A leucine partway along one of the target's helices sat at the centre of the site, with both main helices of the starting binder leaning on it. The target was a DUF4145 domain-containing protein from Hyphomicrobiales, possibly just one domain of it, and the binder was a 71-residue minibinder. Every structure and binding outcome here came from prediction, and none from measurement.

Target sequence: MSDLFGDEMNWLDDTPSADPAIQVEYKAALGGFLVQFNALENMLADILEMSFRSLKRRDLYRGNEPFEKRLMTLELVGLALPRMHTPNFPELRSLADERNKLAYGHFDQNPYSGEYRVISRGGVARELSAAQIRALEDRALVAWNDVRSCLAFHWFDPDGSMLRRDE

Starting binder: MIEVIKAILEAFAEFTGDLEEFLEFLRKFERRLDELKESGEMSDETYEELLEFMQDVEDQFMRRMRRREEQ

Predicted starting complex, target first:
């Protein structure tokens, strides 16, 4: 049976289908990354609020701003607190870009191979596996620990140098 | 957003009494604003307004430092 129109009348019976486990794994990976990224967002909100408290300007903290604006604000307020430990801002921006592609992009699954690709708002298509999304989750976890360490150091500076800046 | 950034500049200027620390802060702050403009995260209008404001903050700080030295 050929794959042309005669084949077209029979290809429904002979067409391979993608392994359904691929979609299940893909959804799990996507959920895992987005949940971890949300944890990262919450940790950044905490360090930003703390930074404003250190300037005696907690009133400037806005709890509902987009992640990208929080990054900009944190980076600038951190310059006013020169002894404050700062997160890896380039990595945080890179992760936010990846989150936006996955949260707002169009997903297309090949019905034969089961492989996914993501089409961004700019029209750029990218093949993206569940394993690659889990790697993004791992990066988000590392970033979460980095931010948490910056926050912990801010509170527990043993020589008190950051406390003098807070005044 | 621009009001928050201006408030950060004012807070630091009020917080520090050291000229070298203040000038280093302004240099770092301006460099970061340049990067935000280049990345598109900050509009040209906001960038220019903040540069003008930074100059105002610097002028006020320098007048304050000169007054203290004269006493």

That leucine, Leu76, shared a nonpolar surface with the target's Phe52, Met72, Val77, Leu79 and Ala80, bordered by charged residues such as Glu75 and Arg93. Each round applied one or more swaps to the baseline, the best design up to then.

## Round 1: position 15

With arginine in place of the binder's Phe15, predicted affinity was higher than for the starting design. The phenylalanine in the first helix had rested against target Arg165, whereas the arginine lay against Leu55. Binder Lys28 lost touch with target Leu79. Arginine may have suited this edge by offering a greasy stem with a water-friendly tip. The variant became the baseline.

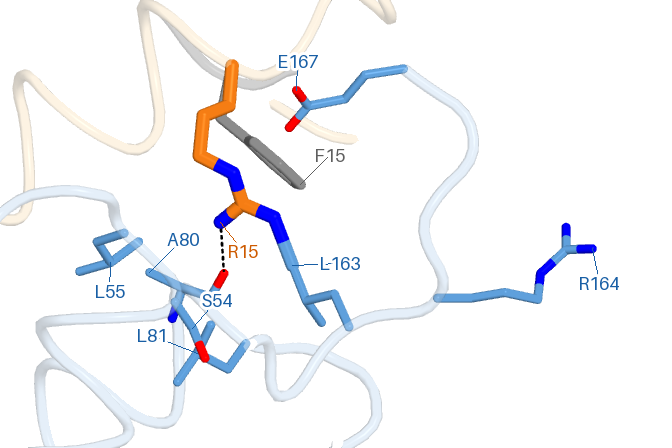
Arginine in place of Phe15 near target Ser54, Leu55 and Ala80, with the old side chain gray, the new one orange and target residues blue. Throughout, dashed lines are the polar contacts of just the one model drawn; the text follows the consensus of the predictions, so the two can differ.

## Round 2: position 5

With arginine in place of the binder's Ile5, predicted affinity decreased sharply. The isoleucine had sat against target Leu76, and without it the binder could not be placed reliably. A long, charged side chain was probably hard to accommodate on this nonpolar surface.

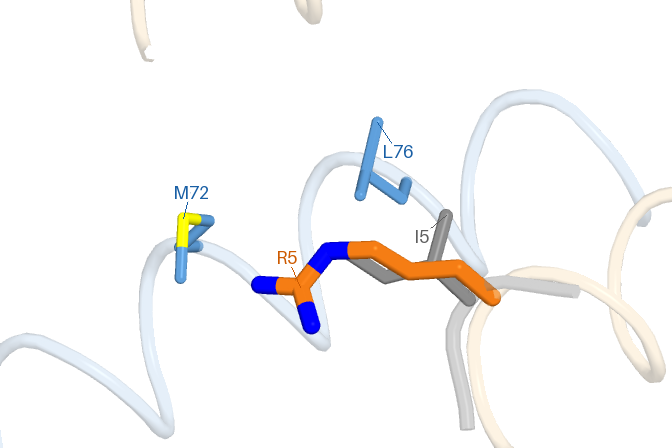
Arginine in place of Ile5, with target Met72 and Leu76.

## Round 3: position 41

For tryptophan in place of the binder's Glu41, the model expected binding to rise. This loop residue gave up a salt bridge with target Arg93, but the ring spread across Glu68, Leu71, Met72, Arg93, Ala96 and Asp97 and hydrogen-bonded to Asp97. Binder Met42 also reached target Met72, and Arg32 bonded to the backbone of target Glu75. Broader burial likely outweighed the lost ion pair, and the swap was kept.

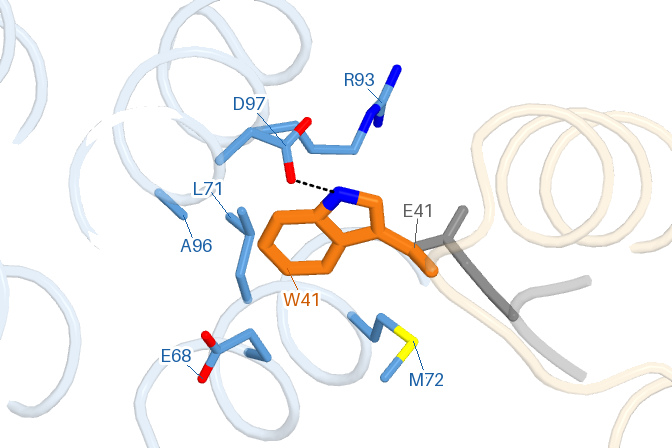
Tryptophan in place of Glu41, with target Glu68, Leu71, Met72, Arg93, Ala96 and Asp97.

## Round 4: position 29

Methionine in place of the binder's Phe29 gave lower predicted affinity than the baseline. Both side chains reached from the second helix to target Leu76 and Leu79, but binder Met1 and Ala7 lost their contacts. The rigid ring may have braced the interface better than a flexible chain could.

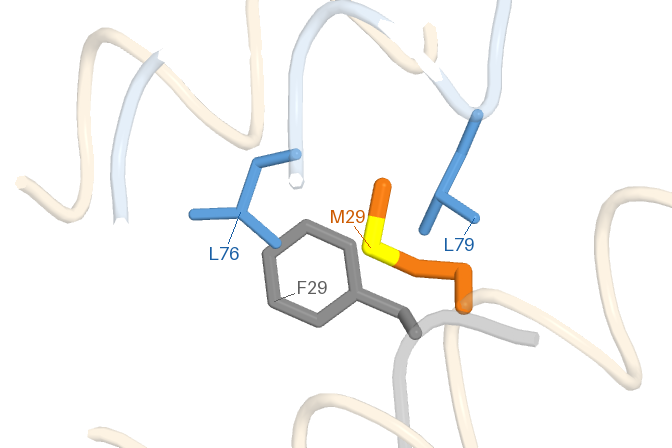
Methionine in place of Phe29, with target Leu76 and Leu79.

## Round 5: positions 4, 12 and 33

The binder took proline in place of Val4, arginine in place of Phe12 and glutamate in place of Leu33, and its predicted affinity was roughly maintained. Proline kept valine's contact with target Phe52. Arg12 only grazed Ala80 and Glu33 only grazed Leu76, where their predecessors had packed. Those old contacts seemed dispensable, though opposing effects could have cancelled. The baseline stood.

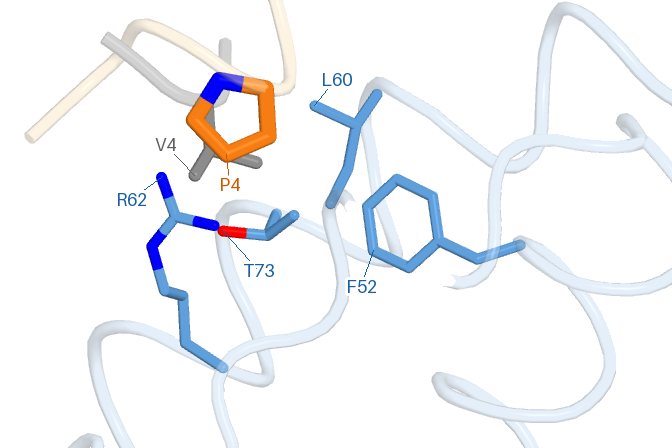
Proline in place of Val4, with target Phe52, Leu60 and Thr73.

## Round 6: positions 8, 15 and 42

For phenylalanine in place of the binder's Ile8, glutamine in place of Arg15 and valine in place of Met42, the model expected binding to fall steeply. Phe8 added target Leu55 and Ala80 to isoleucine's partners, Phe52 and Val77. Gln15 bonded to the Leu55 backbone, and Val42 stayed on Met72. However, binder Trp41 left target Asp97, Arg32 lost its backbone bond, and Glu35 came near the like-charged target Glu75. The bulkier ring may have disturbed the fit, but its effect was not isolated.

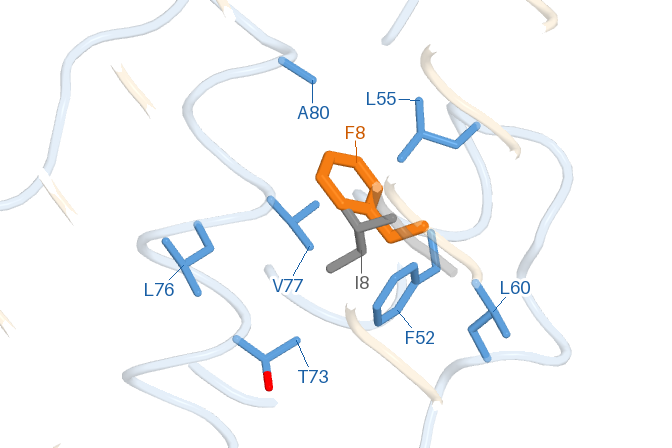
Phenylalanine in place of Ile8, with target Phe52, Leu55, Val77 and Ala80.

## Round 7: positions 7, 11 and 25

With leucine in place of the binder's Ala7, glutamate in place of Ala11 and glutamine in place of Phe25, predicted affinity was far lower. No dependable binding arrangement emerged. Ala7 had touched target Leu60, Ala11 had brushed Arg57, and Phe25 had covered Leu79 and Ala80. Crowding at the alanine positions or loss of the nonpolar ring could have been responsible.

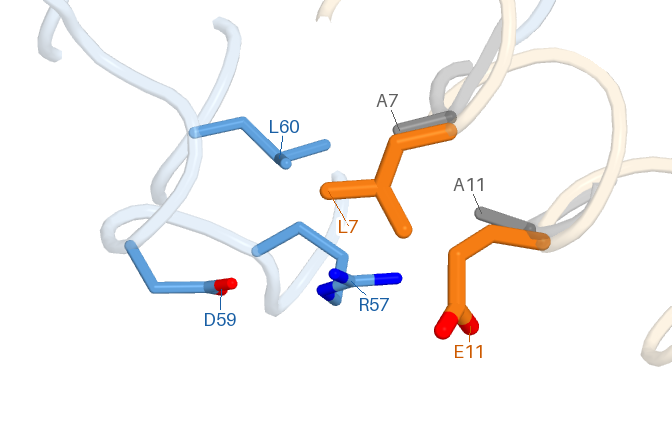
Leucine in place of Ala7 and glutamate in place of Ala11, laid onto the baseline's pose beside target Arg57, Asp59 and Leu60.

## Round 8: position 5

With threonine in place of the binder's Ile5, predicted affinity decreased. Threonine still met target Leu76, but binder Met1 lost Lys69 and Met42 lost Met72. Although branched like isoleucine, threonine is smaller and carries a hydroxyl, so it probably covered the leucine less well.

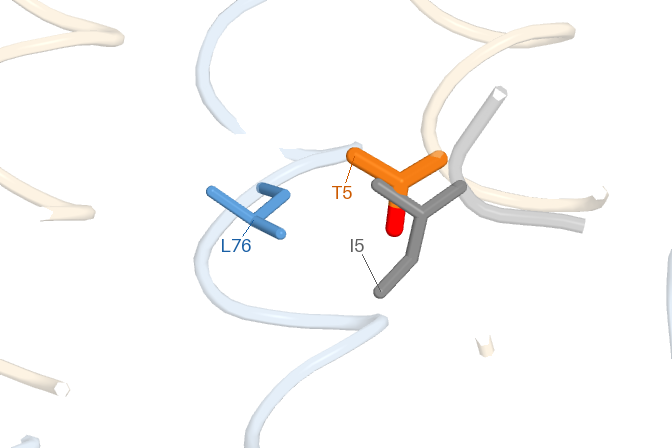
Threonine in place of Ile5, with target Leu76.

## Round 9: position 15

For glutamine in place of the binder's Arg15, the model expected binding to hold about level. Arginine had by now only skimmed target Leu55, while glutamine packed against it and bonded to its backbone. Binder Trp41 lost target Asp97. Positive charge seemed unnecessary here, and round 6's decline more likely involved its other swaps. Arg15 was retained.

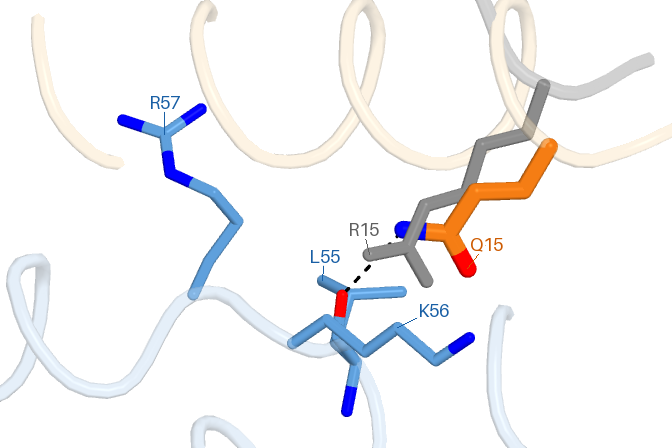
Glutamine in place of Arg15, with target Leu55, Lys56 and Arg57.

## Round 10: positions 12, 25 and 29

Leucine in place of the binder's Phe12, alanine in place of Phe25 and methionine in place of Phe29 gave much lower predicted affinity. Leu12 and Met29 kept their predecessors' partners, but Ala25 left target Ala80 and scarcely reached Leu79. The binder shifted, and its Ile8 came off target Phe52. Met29 alone had cost less, so removing further rings probably deepened the loss.

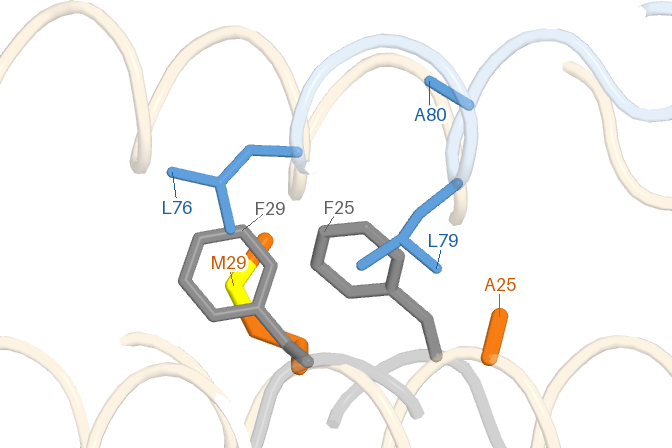
Methionine in place of Phe29 and alanine in place of Phe25, with target Leu76, Leu79 and Ala80.

## Round 11: position 1

With glutamine in place of the binder's Met1, predicted affinity dropped. Methionine had lain against target Lys69 and Met72. Glutamine stayed on Lys69 and hydrogen-bonded to its backbone and to Thr73, but left Met72, as did binder Met42. Hydrogen bonds at an exposed chain end compete with water and may not have repaid the lost packing.

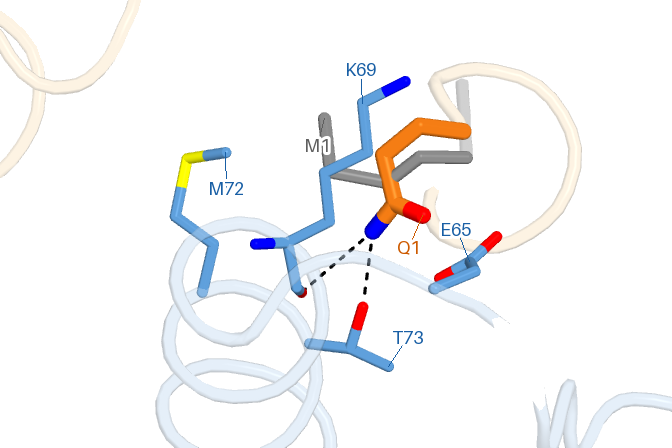
Glutamine in place of Met1, with target Lys69, Met72 and Thr73.

## Round 12: position 5

For methionine in place of the binder's Ile5, the model expected binding to fall. Methionine kept target Leu76 and added Thr73, while binder Met1 lost Lys69 and Trp41 lost packing against Asp97. Taken with arginine and threonine, this suggested that the position needed isoleucine's compact, branched shape as well as its nonpolar character.

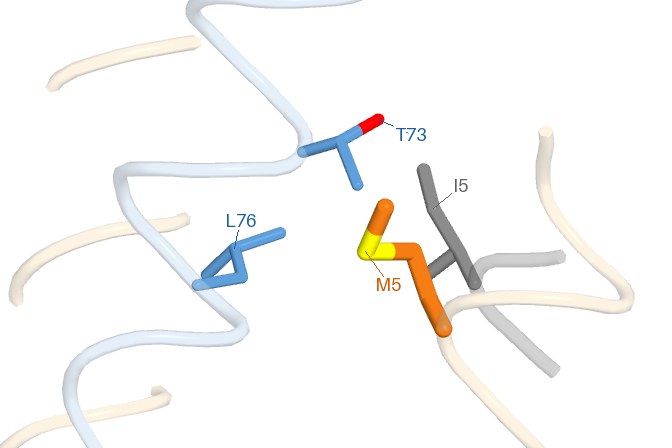
Methionine in place of Ile5, with target Thr73 and Leu76.

## Round 13: positions 4, 7 and 12

With leucine in place of the binder's Val4, glycine in place of Ala7 and alanine in place of Phe12, predicted affinity was higher than the baseline's. Leu4 kept target Phe52 and gained Thr73, while Gly7 and Ala12 retained only glancing contact with Leu60 and Ala80, respectively. Nearby, binder Ile8 reached target Leu76, Ala11 met Leu55, and Glu10 formed a salt bridge with Arg57, although Leu33 loosened from Leu76. Smaller side chains may have let the first helix settle closer, but no swap could be credited alone. All three entered the baseline.

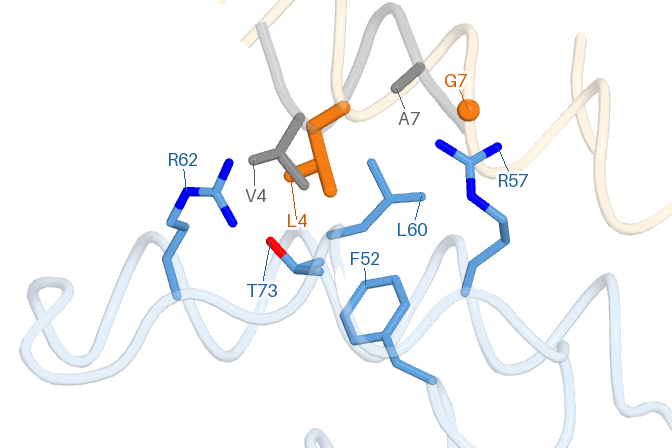
Leucine in place of Val4 and glycine in place of Ala7, with target Phe52, Arg57, Leu60 and Thr73.

## Round 14: positions 15, 32 and 70

The binder took asparagine in place of Arg15, valine in place of Arg32 and alanine in place of Glu70, and its predicted affinity decreased. Asn15 bonded to the backbone of target Leu55, and position 70 made no lasting contact in either form. Val32 kept packing on Glu75 and Leu76 and added Leu79, but gave up the salt bridge to Glu75. That loss was a plausible cause, even though an unfavorable approach to target Arg93 also disappeared.

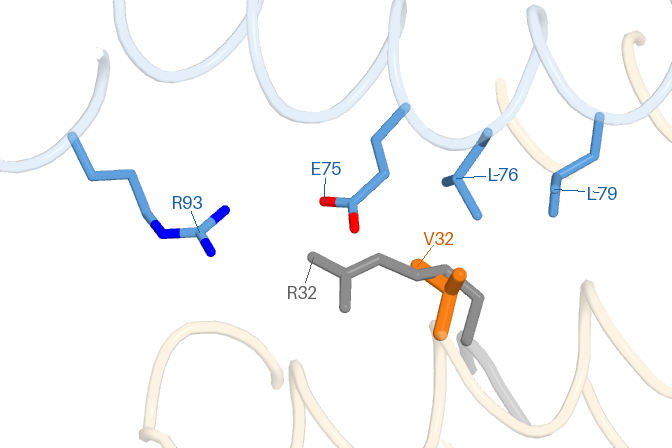
Valine in place of Arg32, with target Glu75, Leu76, Leu79 and Arg93.

## Round 15: positions 1, 21 and 28

For glutamine in place of the binder's Met1, aspartate in place of Glu21 and glutamate in place of Lys28, the model expected binding to weaken. Gln1 left target Met72 and only brushed Lys69. Position 21 stayed clear of the target, and Glu28 lay on Leu79 as lysine had. Given round 11, the glutamine may have been enough to explain the decline.

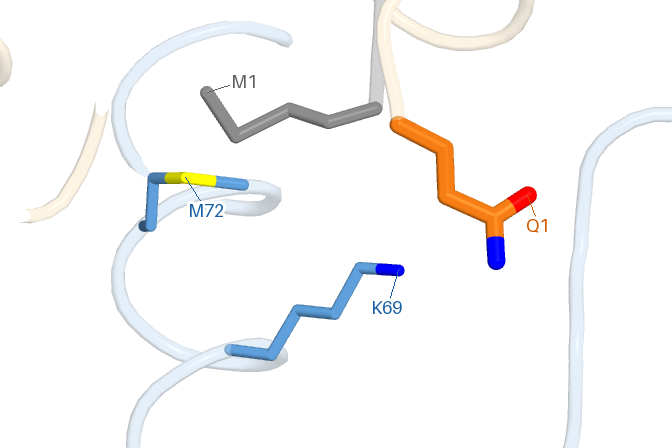
Glutamine in place of Met1, with target Lys69 and Met72.

## Round 16: positions 4, 11 and 32

Lysine in place of the binder's Leu4, glutamine in place of Ala11 and tyrosine in place of Arg32 gave far lower predicted affinity. The binder's placement became uncertain. The swaps put a charge where leucine had met target Phe52, added bulk where alanine had met Leu55, and removed the salt-bridge partner of Glu75. Any of these could have contributed.

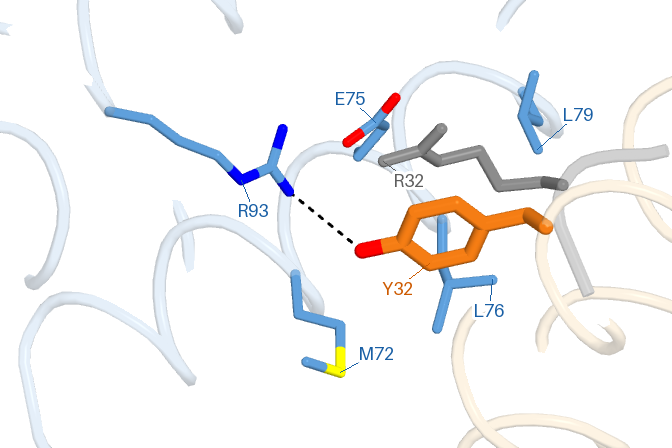
Tyrosine in place of Arg32, with target Glu75, Leu76, Leu79 and Arg93.

## Round 17: positions 10, 12 and 33

With methionine in place of the binder's Glu10, isoleucine in place of Ala12 and serine in place of Leu33, predicted affinity decreased greatly. No trustworthy complex was obtained. Ala12 and Leu33 had made only faint contact with target Ala80 and Leu76, so losing Glu10's salt bridge to Arg57 was one suspect. Altered packing within the binder was another.

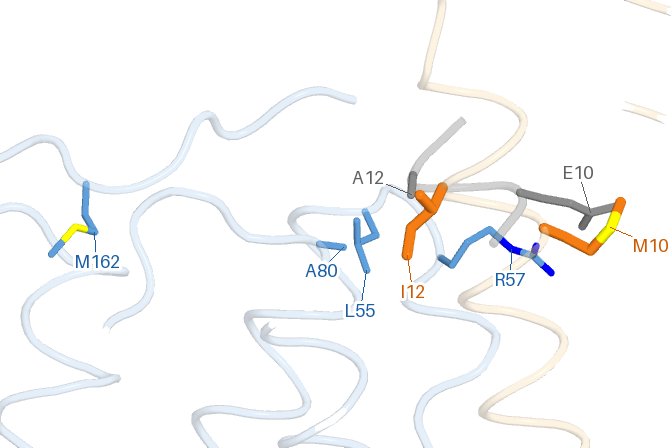
Isoleucine in place of Ala12 and methionine in place of Glu10, with target Leu55, Arg57 and Ala80.

## Round 18: positions 10, 15 and 28

For tyrosine in place of the binder's Glu10, phenylalanine in place of Arg15 and phenylalanine in place of Lys28, the model expected binding to fall a long way. Phe15 rested on target Leu55 and Phe28 on Leu79, but Tyr10 found no stable partner. The Arg57 salt bridge was gone again and round 1's swap was reversed, either of which might have mattered.

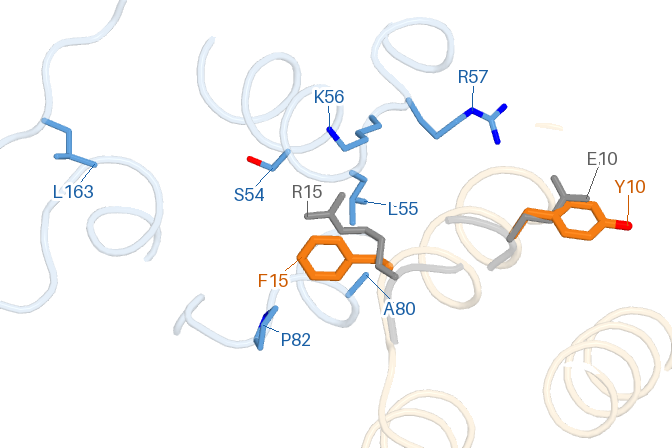
Phenylalanine in place of Arg15 and tyrosine in place of Glu10, with target Ser54, Leu55 and Arg57.

## What the predictions favored

The best design came from round 13, with a confidently modelled interface and far stronger predicted binding than the start. It carried Leu4, Gly7, Ala12, Arg15 and Trp41.

Final binder: MIELIKGILEAAAERTGDLEEFLEFLRKFERRLDELKESGWMSDETYEELLEFMQDVEDQFMRRMRRREEQ

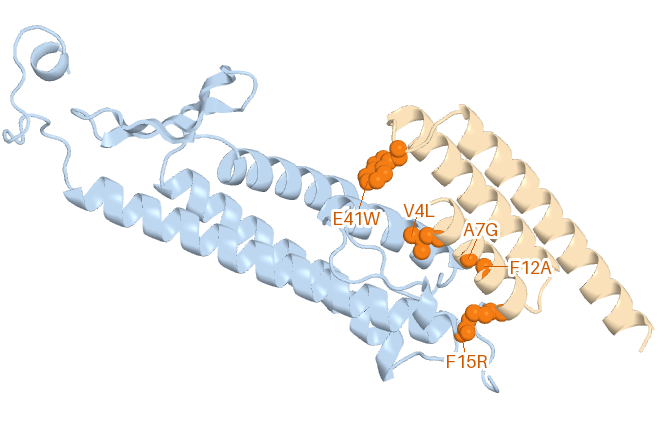
The final complex, with the target pale blue, the binder pale orange and side chains that differ from the start as orange spheres.

The predictions favored nonpolar cover over the target's Phe52, Leu76, Val77, Leu79 and Ala80, supplied by binder Leu4, Ile5, Ile8, Phe25 and Phe29. Single swaps supported a branched aliphatic residue at 5, an aromatic ring at 29 and methionine at 1, beside target Met72. They also favored tryptophan at 41, which ended against target Glu68 and Lys69, and a polar residue such as arginine or glutamine at 15.

Evidence from combined swaps, and so less certain, favored small residues at binder positions 7, 11 and 12, along with salt bridges from Glu10 to target Arg57 and from Arg32 to target Glu75. The changes to avoid, by these predictions, were charged or polar residues over Leu76's packing partner at position 5, loss of the second helix's rings at 25 and 29, and probably extra bulk at 8 or 11.